# Design review: a minibinder for a flavin reductase like domain-containing protein

The target is a flavin reductase like domain-containing protein from Pseudomonadota.

Target sequence: MPTIDSQNLRKTLGAFTTGVTVITTVDPQGRRFGVTANSFSSVSLDPPLVLWSQASTSRSHPAFRDTERFVVNILAVDQIHVSDRFARSGDDKFSGVEIDEGLGGLPIIRGASAFLECRKIATYPGGDHVVFLGQVENLFRGERPPLAFRDGKYLTRLAHDLAEA

Starting binder: SDGLFVFVVAESKADAFIAELKKDPDLEFIYEEILKFENGTEIRIKNYTVDGVSIMVFVIPDKNAPKDGKVSFASSNPYFDN

In silico complex, binder last:
Amino acid sequence: MPTIDSQNLRKTLGAFTTGVTVITTVDPQGRRFGVTANSFSSVSLDPPLVLWSQASTSRSHPAFRDTERFVVNILAVDQIHVSDRFARSGDDKFSGVEIDEGLGGLPIIRGASAFLECRKIATYPGGDHVVFLGQVENLFRGERPPLAFRDGKYLTRLAHDLAEA
Amino acid sequence: SDGLFVFVVAESKADAFIAELKKDPDLEFIYEEILKFENGTEIRIKNYTVDGVSIMVFVIPDKNAPKDGKVSFASSNPYFDN
């Protein structure tokens, strides 16, 4: 048996600074869904592929499983309140959230640092999580610095916060 | 308990990476998938498990792969709904 256990690995990986995303979609009835995630990764530049993964027990999982598109909204440093809203279970997560409508009517979080509009091209089961593979159809890179997350904490002044480590 | 690690690895480095994983005698192969694109690009996806943790390896041709390898982690007990 290797000396690495999952609890120690999770704790160690918590030291890895990640971005923060809200993944969004819309169903055929026009209902909007969103979930905060830090499992986003690039996969390929050509074709332009990205992935994210979601717990299969997430309340929004059926929506992401059953729709053909999703948007990766890379949150800006001043969007902690958006991150917190989409990290919680609950109804009406979009109330009071400024959005634009993207391809297929999907919600784009206004003010995000960047966004990627994706077509879901495959899913891959991975135990209690499912990986969603997206092919990027449109993208935008804004000027706002991104929101970062490490050890369960948001980093509000990234360069300053990292320097004080 | 559960969790998922996803690795994005360039094809030229994939064999060495997987050989390192296979040093763990408890590593179990679960499935492999190949996704083919019209431009001839092939993406290979390999899923393993070890001690209840899922490991997924995306193997990308070197010319298409991100400059450095990528890793992401998702757990049933995260700060976010990952």

All structures and outcomes here are model predictions, not experimental measurements.

## S75A

In the S75A variant, the predicted interaction with the target is essentially preserved. Binder S75, in a loop, hydrogen bonds to target R10, whereas alanine has no hydroxyl and only grazes target R10 and H129. That bond seems to contribute little. The starting design remains the running best.

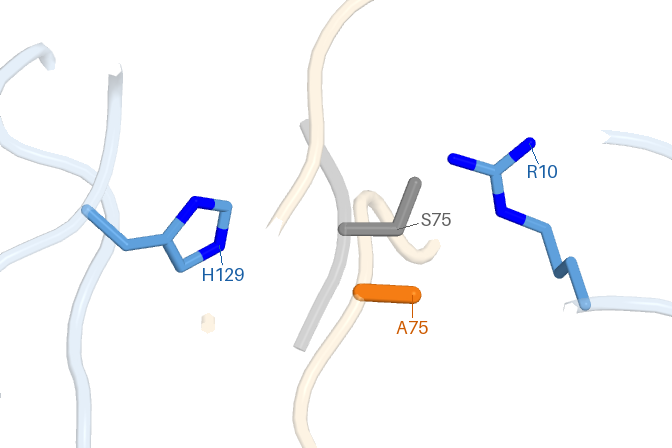
S75A beside target R10 and H129, with the old side chain gray, the new one orange and target residues blue. In every panel, a dashed line is a polar contact in that particular model; a bond that most other predictions lack is treated as absent in the text.

## L4V + S54T + N64E

Given L4V + S54T + N64E, the binder is expected to bind far worse. In its strands, V4 adds contact with target V131, and T54 gains a hydrogen bond to the backbone of target G127. In the loop, however, E64 loses the backbone hydrogen bonds that N64 makes with target S44 and L45, and brings a negative charge close to target D46. Repulsion and lost bonds could explain the drop, although N64E is not tested alone.

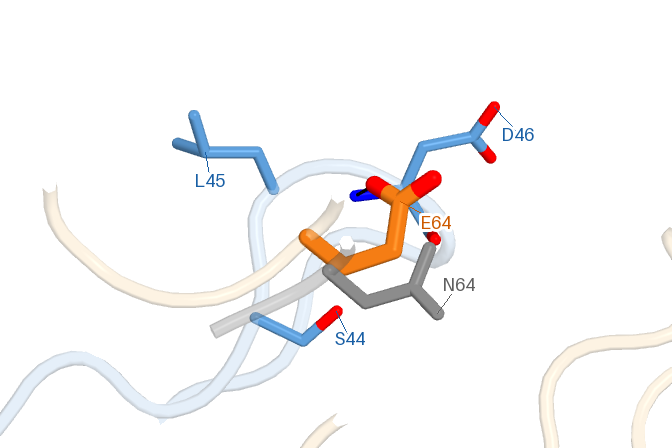
N64E beside target S44, L45 and D46.

## S54P

Predicted affinity after S54P is sharply reduced. The proline, in binder strand 4, keeps serine's contact with target G126 and adds G127. Meanwhile, binder Y31 loses its hydrogen bond and packing with target P125, and binder E33 leaves target Y124. Proline restricts the backbone and lacks an amide hydrogen, so it may distort the sheet that positions these residues.

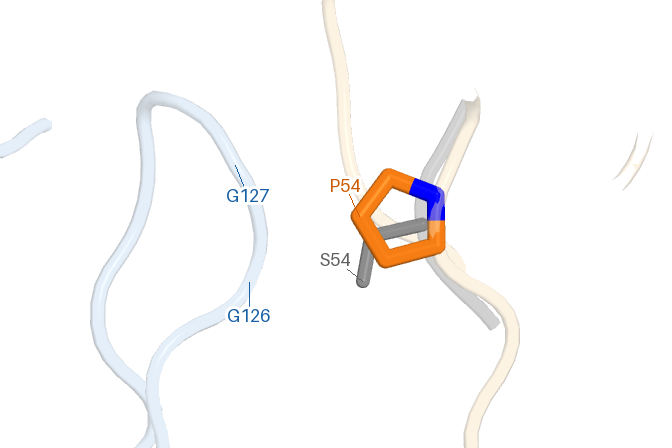
S54P beside target G126 and G127.

## D26L + N39H + F73L

As a result of D26L + N39H + F73L, predicted affinity is neither clearly gained nor lost, and the running best stands. Binder loop positions 26 and 39 have marginal contact at most, before or after. In strand 5, F73 rests on target L13, while leucine only brushes target L13, N38 and S39. A smaller hydrophobic side chain appears tolerable here, at least in this combination.

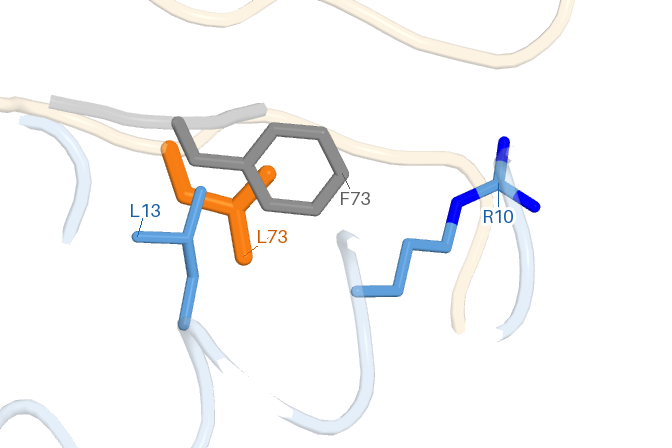
F73L beside target R10 and L13.

## F73S + S76F + P78F

With F73S + S76F + P78F, the binder is predicted to bind far less avidly. No reliable bound arrangement emerges, so the new contacts are unknown. Serine removes the ring that meets target L13, and two bulky rings enter a binder loop where S76 only skims target H129 and P78 has no lasting contact. Lost packing and crowding are both possible causes.

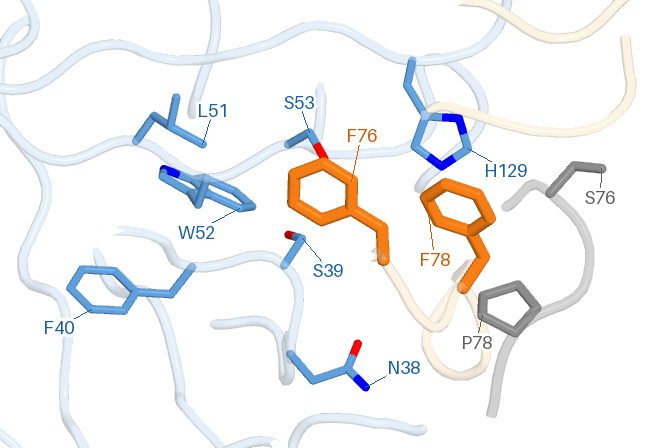
S76F + P78F laid onto the earlier design's pose, near target N38, S39, F40, L51 and H129.

## G3Q + I60M + F73Q + N82L

The binder with G3Q + I60M + F73Q + N82L is a much weaker predicted hit than the running best. It too cannot be placed on the target with confidence. Beforehand, binder loop residues G3 and N82 make only glancing contacts, while strand residues I60 and F73 sit against target V43 and L13, respectively. A polar residue at 73 is shared with the previous variant, which makes it a suspect without isolating it.

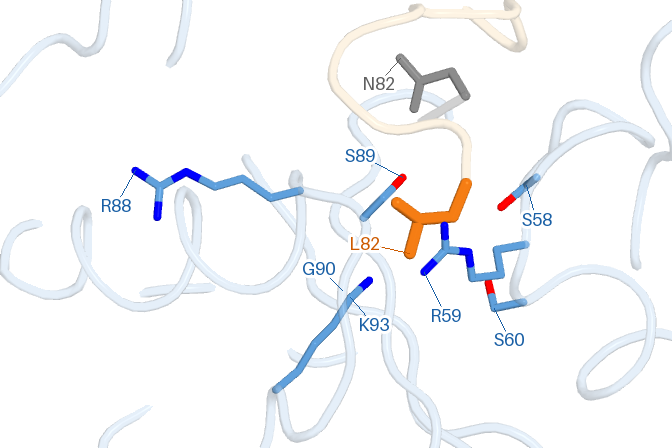
N82L laid onto the earlier design's pose, near target S58, R59, R88 and S89.

## L4S + N64H + S76K

In the L4S + N64H + S76K variant, the modelled interaction is greatly weakened. Serine in binder strand 1 loses leucine's contact with target H129, H64 loses the backbone hydrogen bond to target S44, and K76 finds only faint contacts. Binder F58 and I60 also come away from target V131 and V43, suggesting that the sheet sits less snugly.

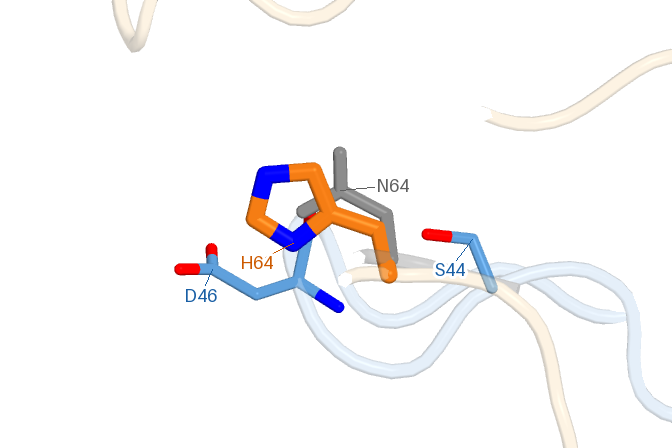
N64H beside target S44 and D46.

## K67H

If the binder is given K67H, it is expected to bind better. The loop lysine has no settled partner, but histidine hydrogen bonds to target S42. Binder P66 gains packing against target L45, and binder V53 against target S6, although a few contacts lapse, including the bond from binder N64 to target S44. The shorter, less flexible side chain plausibly helps seat this loop. This variant becomes the running best.

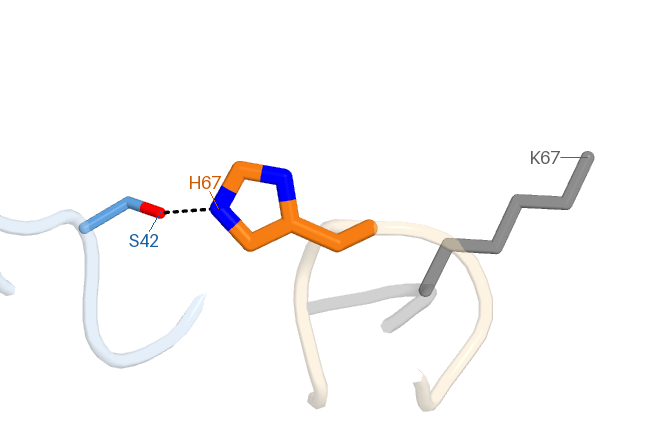
K67H beside target S42.

## D81S

Computed affinity after D81S is reduced. In the running best, D81 in the binder's C-terminal loop lies against target A55, whereas serine makes no lasting contact. Binder N77 also loses its backbone hydrogen bond to target N38. Aspartate may help hold the loop in place, and a new bond from binder S76 to target H129 apparently does not compensate.

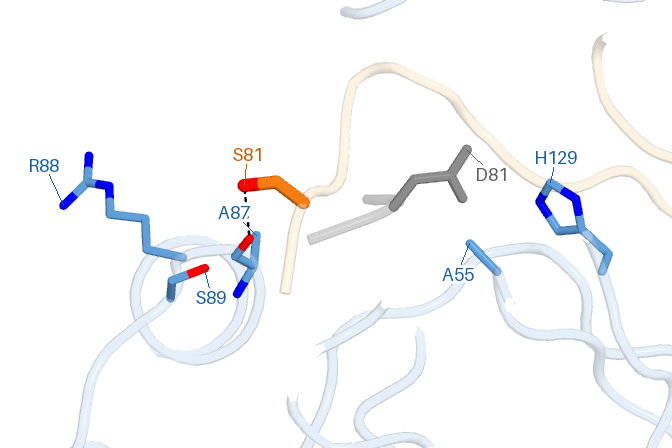
D81S beside target A55, A87, R88, S89 and H129.

## L4T + F5Y + F37M

As a result of L4T + F5Y + F37M, much predicted affinity is lost. In binder strand 1, T4 gains a hydrogen bond to the backbone of target G126, while Y5 keeps target L9 and L13 but loses R10. In strand 2, M37 retains target P47 and I121 but loses L49. Poorer nonpolar packing may outweigh the added bond, though the three effects cannot be separated.

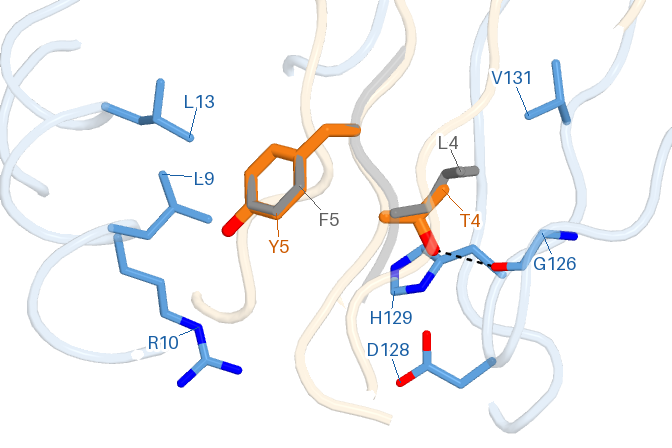
L4T + F5Y beside target L9, R10, L13, G126 and H129.

## A74V

With A74V, the prediction is that the binder binds less avidly. Alanine in binder strand 5 touches target S39, and valine extends that to target F40, S41 and L51. Yet binder L4 leaves target G126, and binder N82 loses its backbone pairing with target R59. The branched side chain may be too large for this spot, gaining local contact by shifting other parts of the binder.

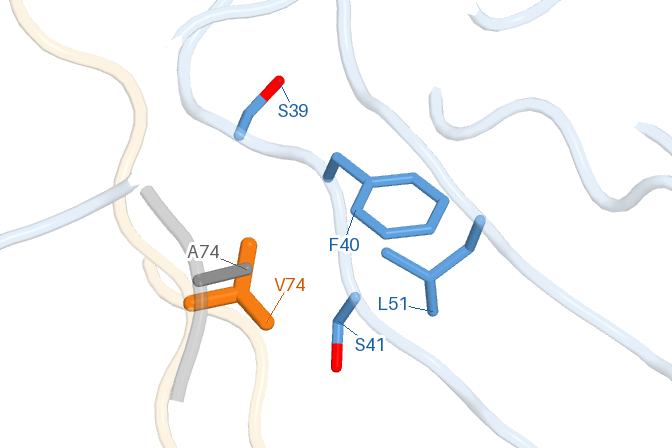
A74V beside target S39, F40, S41 and L51.

## I60V + P66A + F73A + A74S

The binder with I60V + P66A + F73A + A74S is a weaker predicted hit than the running best. V60 in strand 4 and A66 in the following loop both give up packing against target V43, and A73 scarcely reaches target L13 and F16, which phenylalanine covers. Binder S74 adds a hydrogen bond to the backbone of target S39, probably too little to repay the lost hydrophobic contact.

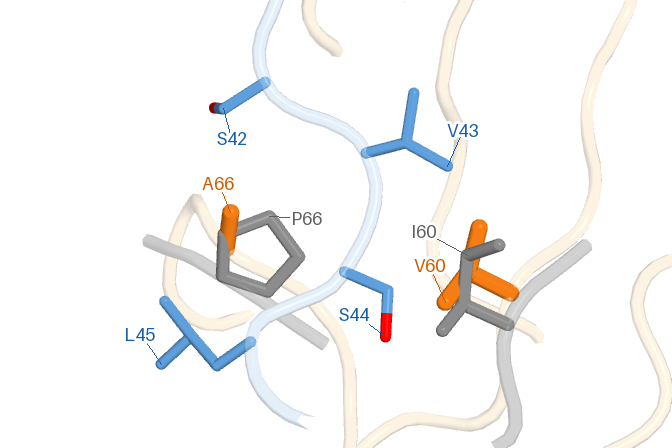
I60V + P66A beside target S42, V43, S44 and L45.

## S72Q + S76P + Y79K

In the S72Q + S76P + Y79K variant, the predicted interaction is strengthened. Where binder S76 makes only light contact, proline settles against target S39 and H129, and its backbone hydrogen bonds to target R10. Further along the loop, K79 trades tyrosine's hydrogen bond to target D84 for packing against target F149 and Y154. In strand 5, Q72 loses serine's bond to target S41.

Proline may stiffen the loop in a useful shape, and lysine's long, positively charged side chain suits aromatic neighbors, but neither can be credited alone. All three substitutions join K67H in the running best.

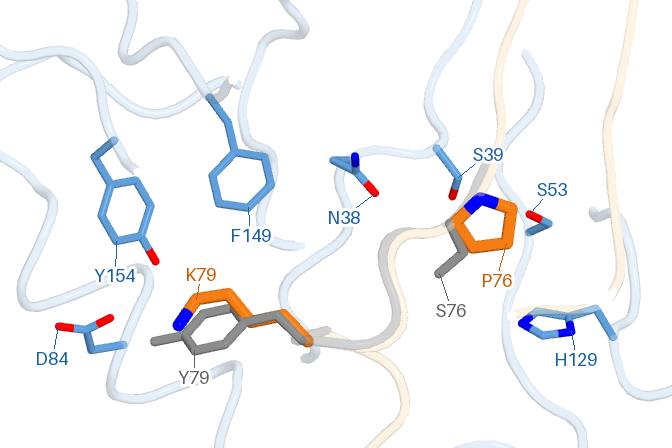
S76P + Y79K beside target S39, D84, H129, F149 and Y154.

## E33D + V50I + M56L

Given E33D + V50I + M56L, the binder is expected to bind about as before. All three lie in binder strands: D33 adds a hydrogen bond to target Y124, I50 reaches target I4, and L56 keeps methionine's packing against target Y124 and V131. These conservative substitutions add contacts without a clear benefit and are not carried forward.

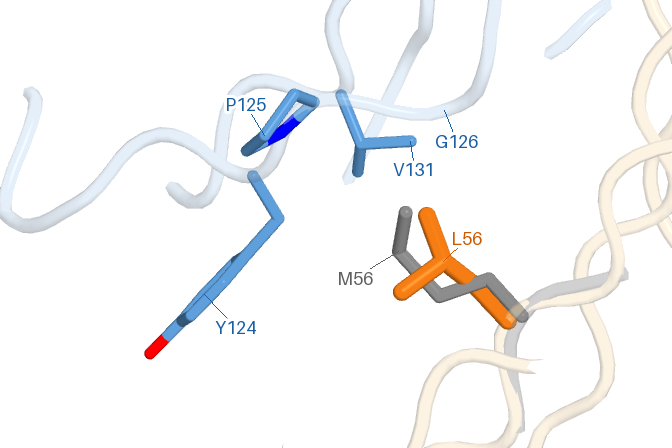
M56L beside target Y124, P125, G126 and V131.

## S1D + E33M + F80I

Modelled affinity after S1D + E33M + F80I is greatly reduced. Binder D1, at the N-terminus, only grazes target D128, and M33 still meets target Y124. In the C-terminal loop, I80 keeps target T36, N38 and F149 but exchanges A87 for V20. Its binder neighbors also lose contacts, K79 with target F149 and Y154, and D81 with target A55. The flat F80 ring may organize this stretch, although the other substitutions could contribute.

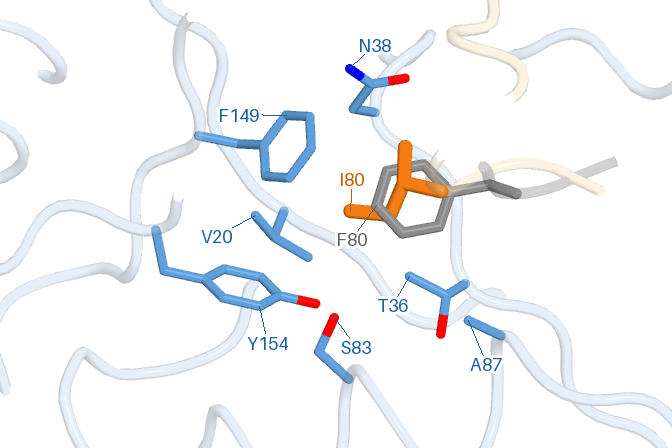
F80I beside target V20, T36, N38, A87, F149 and Y154.

## N77D

As a result of N77D, computed affinity is neither appreciably gained nor lost. Both versions of this binder loop residue lie against target F149 and hydrogen bond to target N38 through their backbone. Neither contact requires the side-chain amide, which may be why the similarly shaped aspartate is tolerated. The running best keeps N77.

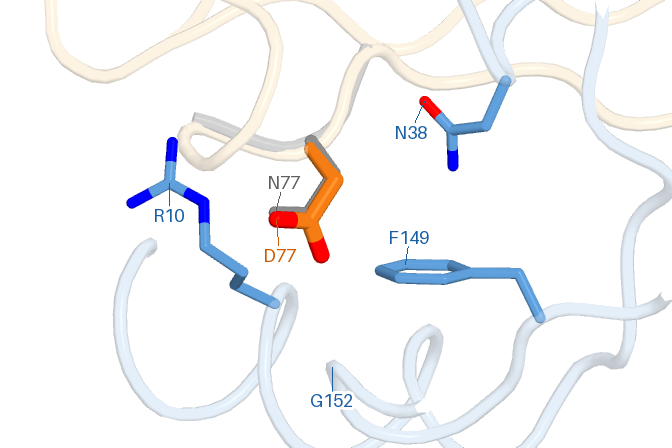
N77D beside target R10, N38, F149 and G152.

## D2N + N64L + H67D + K79D

With D2N + N64L + H67D + K79D, the binder is expected to bind much less avidly. All four are binder loop positions, and residue 2 stays marginal. L64 loses the hydrogen bond from asparagine's side chain to the backbone of target D46, D67 loses the bond to target S42, and D79 no longer packs against target F149 and Y154. Any of these losses, or their sum, could account for the decline.

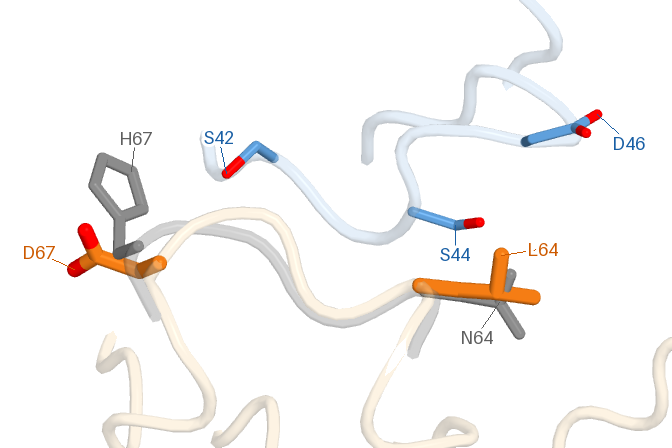
N64L + H67D beside target S42, S44 and D46.

## F5I + D24N + R44K + N77D

The binder with F5I + D24N + R44K + N77D is a stronger predicted hit than the running best, and replaces it. I5 in strand 1 retains target L9 and L13, loop residue N24 only brushes target I4, and position 44 in strand 3 stays out of steady contact. Binder D77 keeps its contacts and makes little difference when introduced alone. The contacts do not explain this gain.

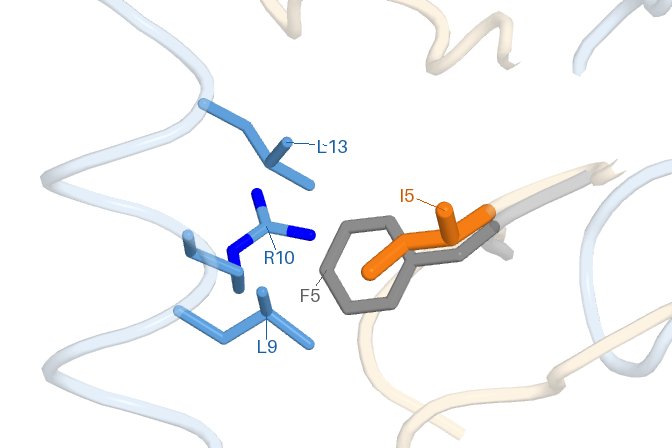
F5I beside target L9, R10 and L13.

## F5I + D24N + R44K + K67H + S72Q + S76P + N77D + Y79K

The best design overall carries these substitutions. It is predicted to bind far better than the starting design, with a confidently modelled interface.

Final binder: SDGLIVFVVAESKADAFIAELKKNPDLEFIYEEILKFENGTEIKIKNYTVDGVSIMVFVIPDKNAPHDGKVQFASPDPKFDN

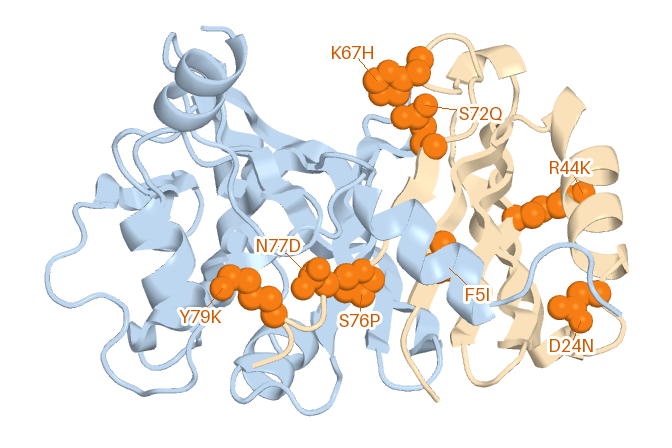
The whole final complex, with the target pale blue, the binder pale orange and side chains that differ from the start as orange spheres.

## What the target wants from a binder

The predictions favor hydrophobic strand residues over the target's nonpolar patches. Binder I5 and F73 together cover target L9, L13 and F16, while binder V8 and I60 meet target V43. Binder F37 lies on target P47, L49 and I121, and binder M56 and F58 on target Y124 and V131. Isoleucine at binder position 5 and leucine at 56 or 73 are accepted in the combinations tried. Near target G126 and H129, the predictions favor keeping binder L4 and S54.

Two binder loops supply much of the polar recognition. Along target S42 to D46, the favored set is N64 for hydrogen bonds to the target backbone, P66 for packing and H67 for its bond to S42, with K67H the only gain traced to a single substitution. In the C-terminal loop, the predictions favor a rigid P76 against target S39 and H129, a long K79 against target F149 and Y154, an aromatic F80 among target T36, N38, A87 and F149, and D81 against target A55.

The clearest substitutions to avoid are S54P, A74V and D81S, each predicted to weaken binding alone. Evidence from combined substitutions also argues against replacing binder L4, N64 or F80, placing a very small or polar residue at 73, trimming 60 and 66, or putting aspartate at 67 and 79. Extra local contact is not enough: the predictions tend to favor side chains that leave both the sheet and the loops seated on the target.